The target is an ABM domain-containing protein from Kribbella.

Target sequence: METFEVRIAGFADVDEALAMQETVARVLCPEQEHNGPCEVPWGFSVDGPDQLVLGIYATAEKAASVVEDVRPAVEPREVTLMNGTPGRFDELADQYRIEHPAR

Starting minibinder sequence: SRRKRRLVREVAEVVEELRVRYRVLGPFPKEYKEKLKEKSLEALEVIYRHLKREEEVSEGERREAIREAMEIVERAMRELQ

This is the structural model for those sequences.
């Protein structure tokens, strides 16, 4: 498991990017907790005035699945998947460990 | 201890207020509340870092509310150390 960044571009300003947070979070955490992205720790940041950055802690396969779930929700904005920036979303791994005690 | 339970309850209440009133989405107040009871210091640090990230991208009244919650969380962490 690793930290990934799902980057959503094409916003006019930071306020527009931040307004998209709820839409994306709903995709990750649907009202019913059924095999959804809620099992994945996530957090938001912003890069410049025009990108919303979704940090996730997941397997590569799960990260790809998250991207494909997010993409239709934010059309026509571009969505790219990148490796996590070292040091940026470090709390997500800690959150996962707390929520999934060693077995 | 009663002090630990009081601090955990205070944090859970303020995080829930942020979620309900200001739509702060990072920490998971309902499910995460149980983790606070079991792994208080680690969970508080995670909550604090989530709030810090939300604060960095917030403005106005939302930002101020997050900062107030961060102070409550930070105090709780210091008292539990």
């Amino acid at each position: 498991m690793e930290t990934f960044e799902v980057r959503i571009a094409g916003f006019a300003d930071v306020d527009e990017a931040l307004a998209m947070q709820e839409t994306v979070a709903r995709v990750l955490c649907p009202e019913q907790e059924h095999n959804g992205p809620c099992e994945v720790p996530w957090g938001f940041s912003v890069d410049g005035p025009d990108q919303l950055v979704l940090g996730i802690y997941a397997t590569a396969e799960k990260a790809a699945s998250v991207v494909e779930d997010v993409r239709p929700a934010v059309e026509p904005r571009e969505v790219t998947l990148m490796n996590g920036t070292p040091g940026r979303f470090d709390e997500l791994a800690d959150q996962y460990r707390i929520e999934h005690p060693a077995r | 201890s009663r002090r630990k339970r009081r601090l955990v309850r205070e944090v859970a209440e303020v995080v829930e207020e942020l979620r309900v009133r200001y739509r702060v989405l990072g920490p998971f107040p309902k499910e995460y509340k149980e983790k606070l009871k079991e792994k208080s210091l680690e969970a508080l640090e995670v909550i604090y870092r989530h709030l810090k990230r939300e604060e960095e991208v917030s403005e106005g009244e939302r930002r101020e509310a997050i900062r107030e919650a961060m102070e409550i969380v930070e105090r709780a962490m210091r008292e539990l150390q």

Every structure, contact and binding outcome described here is a computed prediction, and none has been measured.

The first trial makes two replacements in the binder, R23G and E31K. Taken as a whole, the variant is predicted to bind far less tightly than the starting design, which remains the running best. Binder Arg23, in a loop, forms a salt bridge with target Glu22, while binder Glu31, in helix 2, has no lasting partner. The variant cannot be placed reliably on the target. Losing the bridge and loosening the loop with glycine is a plausible cause, though the two replacements are not separated.

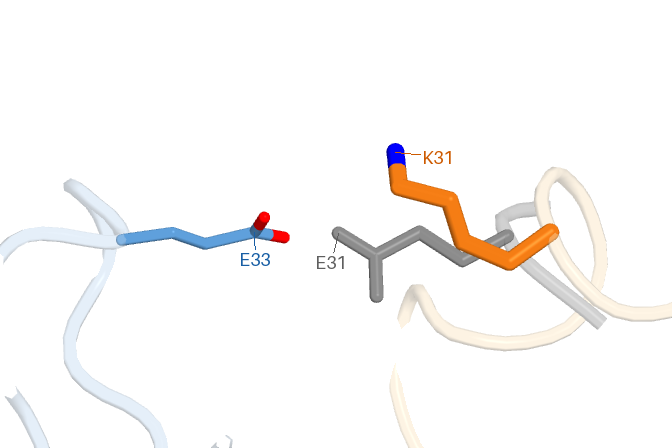
E31K is overlaid on the earlier pose near target Glu33, with the old side chain gray, the new one orange and the target's residues blue. Only one of the repeated predictions is pictured each time, with dashes for its possible hydrogen bonds; a bond that most other predictions lack is treated as absent in the text.

Trial 2 pairs E31Q with E42L. Basically, the pair moves predicted binding neither up nor down, and it is not kept. Binder Gln31 gains a hydrogen bond to the backbone of target Asn35. In helix 3, binder Leu42 rests against target Ile98, as the glutamate did, and also reaches target Asp94. These added contacts bring no evident benefit.

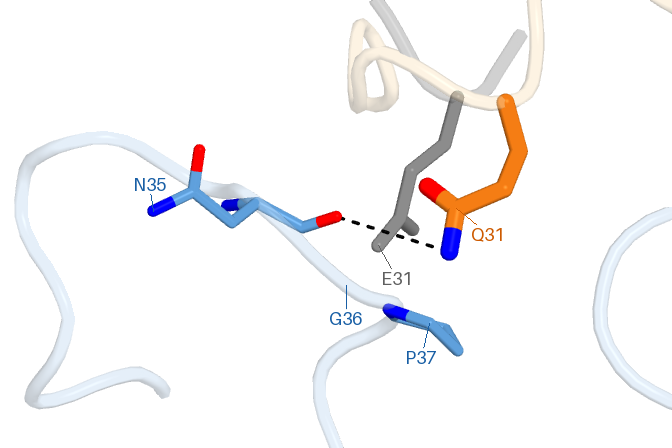
E31Q is shown with target Asn35, Gly36 and Pro37.

Trial 3 introduces R49T and R53V, both in helix 3. Taken together, they appear to disfavor binding strongly in the prediction, and both are dropped. The original arginines meet target Glu91, binder Arg49 by packing and Arg53 by a salt bridge, and the latter also lies against target Phe89. No dependable binding arrangement emerges for the variant, perhaps because short, uncharged side chains supply neither the reach nor the charge this acidic site favors.

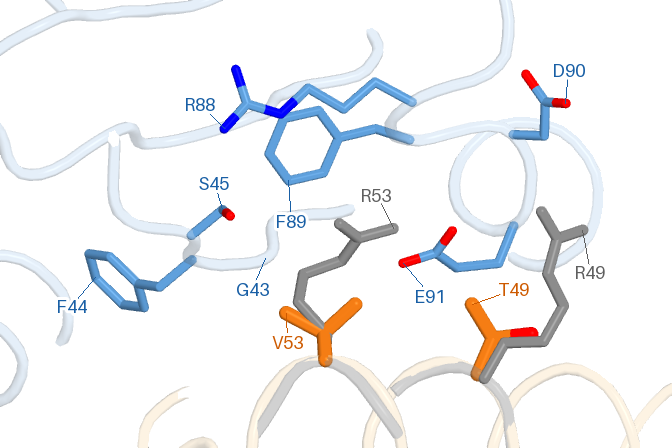
R49T and R53V are overlaid on the earlier pose near target Phe89, Asp90 and Glu91.

Trial 4 combines R23E, E31A and R53Y. Once these are in the sequence, predicted affinity is far lower, so the running best stands. Binder position 31 has no stable contact to lose, but the other replacements remove the salt bridges to target Glu22 and Glu91, and R23E may add repulsion. The variant's placement is too uncertain for new contacts to be read.

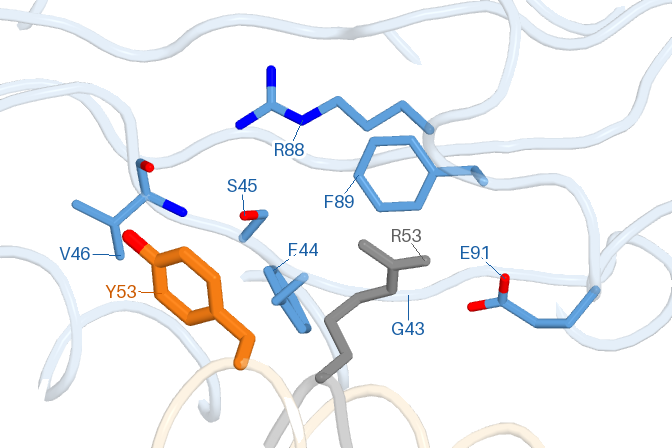
R53Y is overlaid on the earlier pose near target Ser45, Phe89 and Glu91.

Trial 5 makes K39R and E54Q in helix 3. The pair is expected to leave the binder holding the target more tightly, and the variant becomes the running best. Binder Arg39, like the lysine before it, only brushes the target around Ile98 and Pro101. Binder Glu54 scarcely met target Gln21, whereas Gln54 hydrogen-bonds to it and to the backbone of target Phe44. An amide can donate hydrogen bonds where a carboxylate cannot, which may contribute. Binder Arg53 also gains contact with target Arg88.

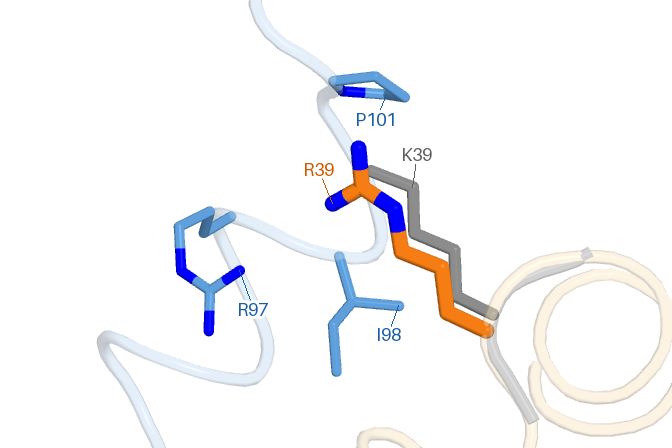
K39R is shown with target Arg97, Ile98 and Pro101.

Trial 6 adds L25Y and K33L. This variant is predicted to bind more tightly than the running best and takes its place. In the binder loop, Leu25 sat against target Gln21, Glu22 and Trp42. Tyrosine keeps those contacts, extends to target Phe44 and hydrogen-bonds to target Glu22. Binder position 33, in helix 2, makes no lasting contact either way, so the ring offers the more visible explanation, although it is not tested alone.

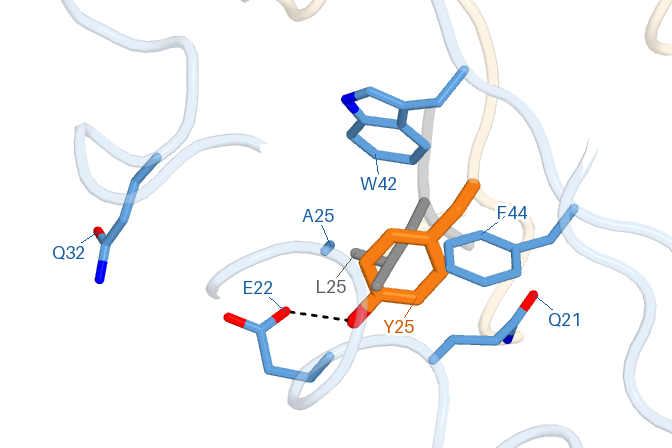
L25Y is shown with target Gln21, Glu22, Trp42 and Phe44.

Trial 7 tests A43Q and R62K. Basically, they push computed binding downward and are discarded. Binder Gln43, in helix 3, fits against target Ile98, which alanine hardly reached. In helix 4, however, binder Lys62 loses the contact that arginine made with target Leu18. Binder Arg23 also shifts, trading target Ala19 and Gln21 for a salt bridge with target Glu22. The losses along this stretch of the target may outweigh the gains.

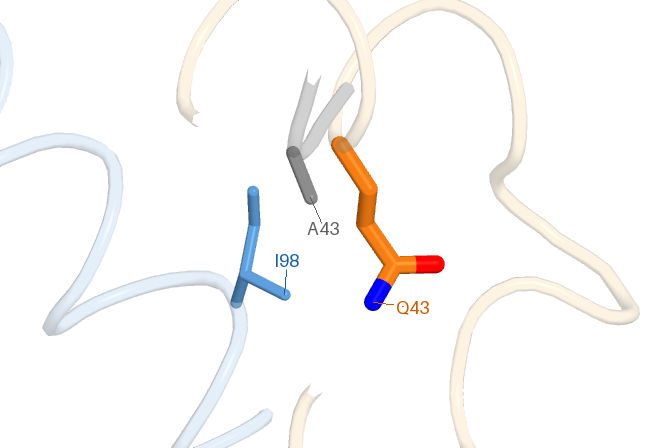
A43Q is shown with target Ile98.

Trial 8 brings in Y25K and R53E. Together they appear to disfavor modelled binding heavily, and neither is kept. Binder Lys25 preserves the tyrosine's packing partners and forms a salt bridge with target Glu22. Binder Arg53 had bridged target Asp90 and Glu91 and hydrogen-bonded to the backbone of target Gly87, whereas Glu53 manages only a hydrogen bond to target Ser45. Charge reversal beside two carboxylates is the likelier source of harm.

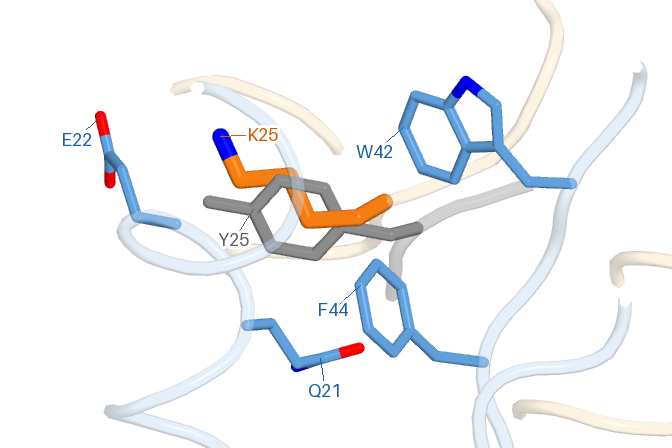
Y25K is shown with target Gln21, Glu22, Trp42 and Phe44.

Trial 9 makes R49F and R53H. Once both are present, affinity is expected to be lower, and the arginines stay. Binder Phe49 gives up a salt bridge to target Asp94 and a hydrogen bond to the backbone of target Asp90, and merely grazes target Glu91. Binder His53 retains only the packing against target Arg88. Rings seem poor substitutes for long, positively charged side chains here.

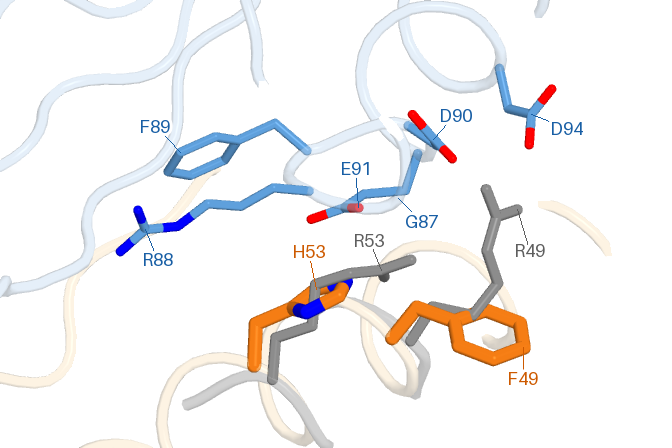
R49F and R53H are shown with target Arg88, Asp90, Glu91 and Asp94.

Trial 10 combines V20E, G26L and E31D. By the prediction, they leave the binder more tightly bound, and all three are carried forward. Binder positions 20, in helix 1, and 31 have no stable contacts before or after, and Leu26 in the loop only skims target Gln32 and Trp42. Nearby, binder Pro27 moves from target Gln95 to Trp42, and binder Tyr32 gains a hydrogen bond to target Glu99. The new side chains' own contacts do not explain the gain, which may be indirect.

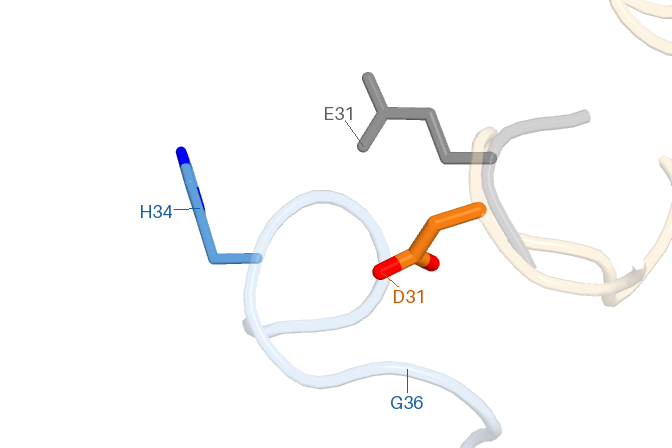
E31D is shown with target His34 and Gly36.

Trial 11 pairs K35R with R49S. The variant is predicted to bind less tightly than the running best and is set aside. Binder Arg35, in helix 2, turns a glancing contact with target Asn35 into packing and a hydrogen bond to its backbone. Binder Ser49 still touches target Glu91 but loses the salt bridge to target Asp94, which may be worth more than the new bond.

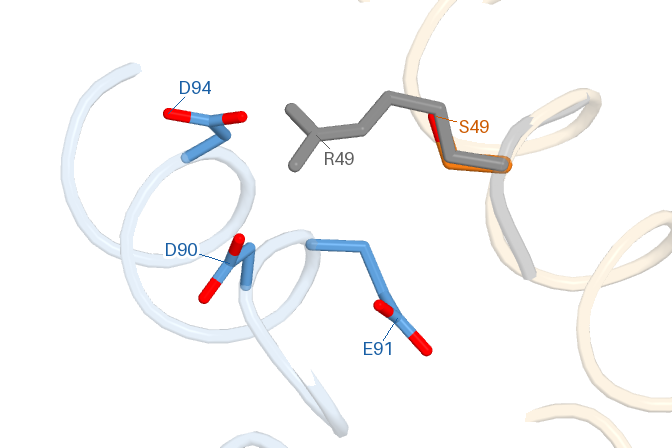
R49S is shown with target Asp90, Glu91 and Asp94.

Trial 12 introduces P27I and H50Y. In essence, they push predicted binding downward and are not retained. Binder Ile27 keeps the proline's contact with target Trp42 and adds target Cys38 and Gln95. In helix 3, binder His50 lay against target Glu91 and hydrogen-bonded to target Gln95, while tyrosine turns to target Gly43 and Phe44. Binder Tyr32 also loses its bond to target Glu99. The new contacts may not repay the lost ones, or the loss of proline's rigidity.

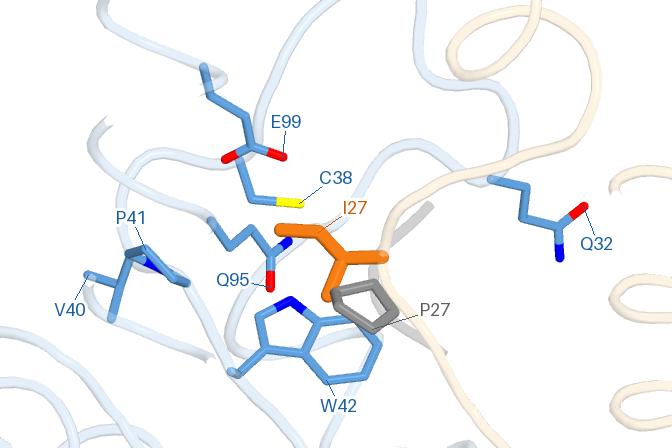
P27I is shown with target Cys38, Trp42 and Gln95.

Trial 13 tests E42S and R62K. Taken as a pair, they appear to disfavor computed binding, and the running best is unchanged. Binder Ser42 hardly reaches target Ile98, against which the glutamate rested. As in trial 7, binder Lys62 lets go of target Leu18, and binder Arg23 loses target Ala19 and Gln21. The repetition casts suspicion on R62K without isolating it.

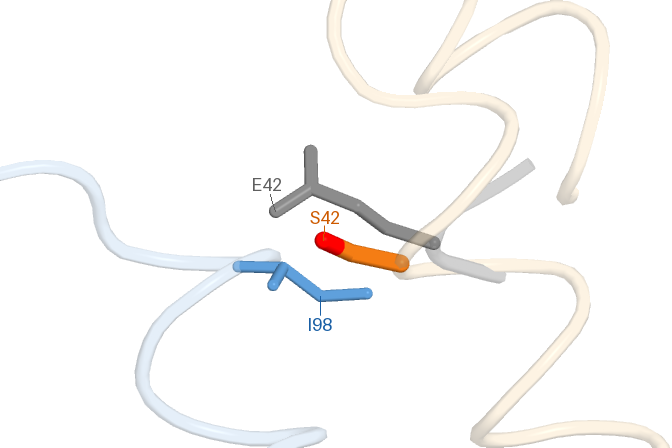
E42S is shown with target Ile98.

Trial 14 makes R23G and R39E. With these in the sequence, predicted affinity is lower, and both are dropped. In the running best, binder Arg23 lies along target Leu18 and Ala19 and hydrogen-bonds to the backbone of target Asp15, while its own backbone bonds to target Gln21. Glycine keeps only faint contacts. Binder Glu39 also draws away from target Ile98, so lost packing at either site could be responsible.

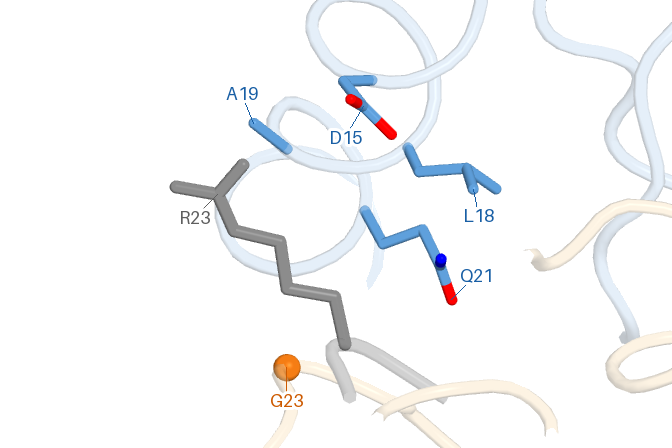
R23G is shown with target Asp15, Leu18, Ala19 and Gln21.

Trial 15 brings in Y25M and R39M. They are expected to leave the binder less tightly bound and are not kept. Binder Met25 has the same packing partners as tyrosine, but Met39 loses target Ile98, as does binder Leu36. The backbone bond from binder Arg23 to target Gln21 also disappears. These losses may matter more than the contacts gained by binder Phe28 and Gln54.

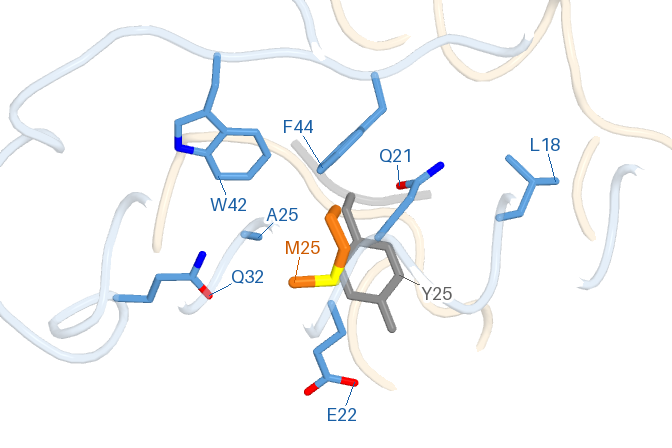
Y25M is shown with target Gln21, Glu22, Trp42 and Phe44.

Trial 16 pairs E42Q with R53L. The modelled variant binds less tightly than the running best and is discarded. Binder Gln42 sits against target Ile98 just as glutamate did. Binder Leu53 finds packing with target Gly43, Phe44 and Phe89, but forfeits the salt bridge to target Glu91 and the bond to the backbone of target Gly87. Nonpolar contact apparently cannot make up for arginine's polar interactions.

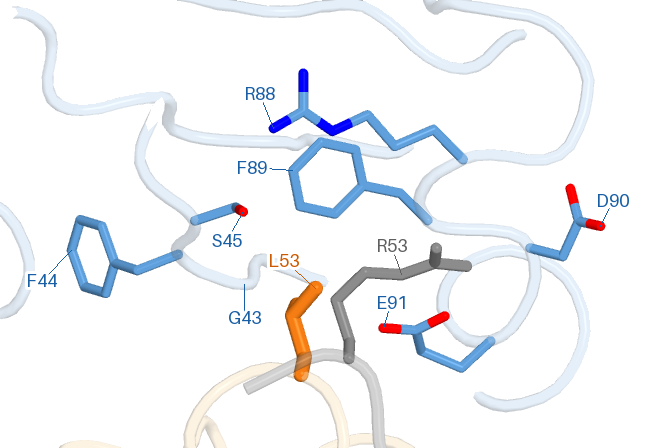
R53L is shown with target Gly43, Phe44, Phe89 and Glu91.

Trial 17 combines Y25F, P27G and H50R. Overall, they push predicted binding downward, and none is kept. Binder Arg50 preserves the histidine's contacts and adds a salt bridge to target Glu91 and a bond to the backbone of target Trp42. Yet binder Phe25 no longer rests on that tryptophan, and Gly27 only brushes it. Poorer packing there and a floppier loop are possible causes.

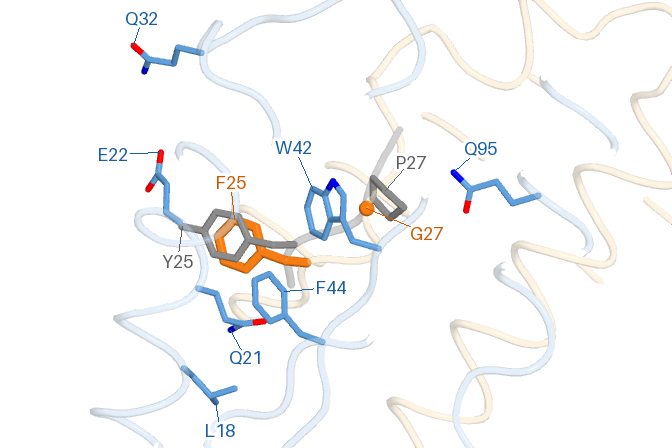
Y25F and P27G are shown with target Gln21, Trp42, Phe44 and Gln95.

Trial 18 tests R23G with K35R. Taken together, they appear unfavorable to predicted binding, and the running best stands. Binder Arg35 settles against target Asn35, but Gly23 gives up the arginine's hold on target Asp15, Leu18 and Ala19, and neighboring binder Tyr25 loses target Gln21 and Phe44. R23G has now fared worse with three different companions, which suggests that the arginine helps seat the loop.

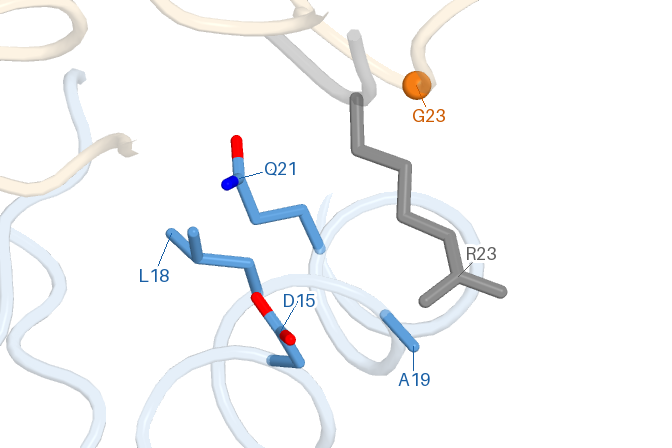
R23G is shown beside target Asp15, Leu18, Ala19 and Gln21.

Trial 19 makes Y25V and A43L. Once they are in the sequence, predicted affinity is higher, and the variant becomes the running best. Binder Val25 keeps the packing against target Gln21, Glu22, Trp42 and Phe44, so a ring is evidently not required. Binder Leu43 reaches target Ile98, a nonpolar match that alanine scarcely made. Binder Arg19 gains a salt bridge to target Glu22 and binder Phe28 meets target Gln95, although binder Asp31 nears the like-charged target Glu33. The credit cannot be divided between the two replacements.

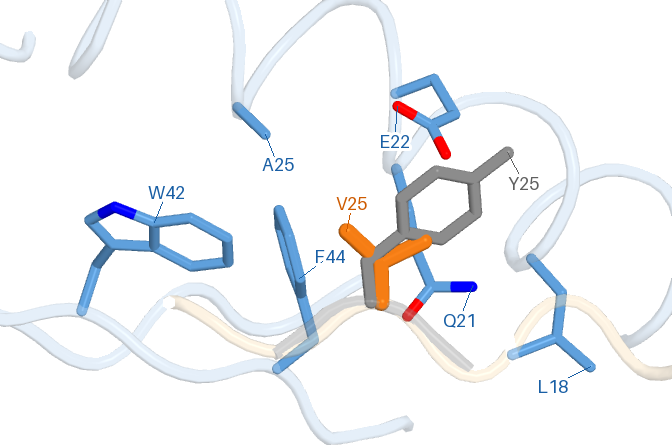
Y25V is shown with target Gln21, Glu22, Trp42 and Phe44.

This design is the best overall and is predicted to bind far better than the start, with a confidently modelled interface. Relative to the starting sequence it carries V20E, L25V, G26L, E31D, K33L, K39R, A43L and E54Q.

Final sequence: SRRKRRLVREVAEVVEELRERYRVVLPFPKDYLEKLKERSLELLEVIYRHLKRQEEVSEGERREAIREAMEIVERAMRELQ

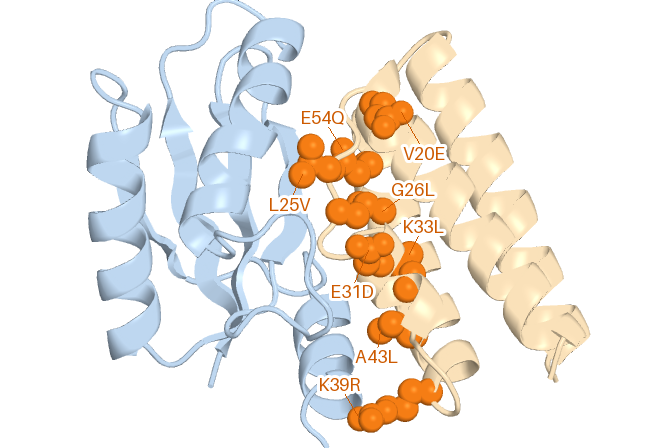
The final complex is shown with the target pale blue, the binder pale orange and the side chains that differ from the start as orange spheres.

The predictions favor a binder whose helix 3 presents arginines at positions 49 and 53 to target Asp90, Glu91 and Asp94. Every variant that replaces either fares worse. Along the same helix, they favor His50 bonded to target Gln95, Gln54 bonded to target Gln21, and Arg39 and a nonpolar Leu43 near target Ile98. In the binder loop, they favor Arg23 along target Leu18 and Ala19, Pro27 against target Trp42, and a side chain at position 25, such as valine or tyrosine, that packs against both target Trp42 and Phe44. Binder Arg62 adds a further contact with target Leu18.

The predictions argue against glycine at binder positions 23 and 27, acidic residues at 23, 39 and 53, and lysine at 62, and they show that extra contacts alone do not guarantee a gain. Because every replacement is tested alongside others, each of these single-position preferences remains an inference.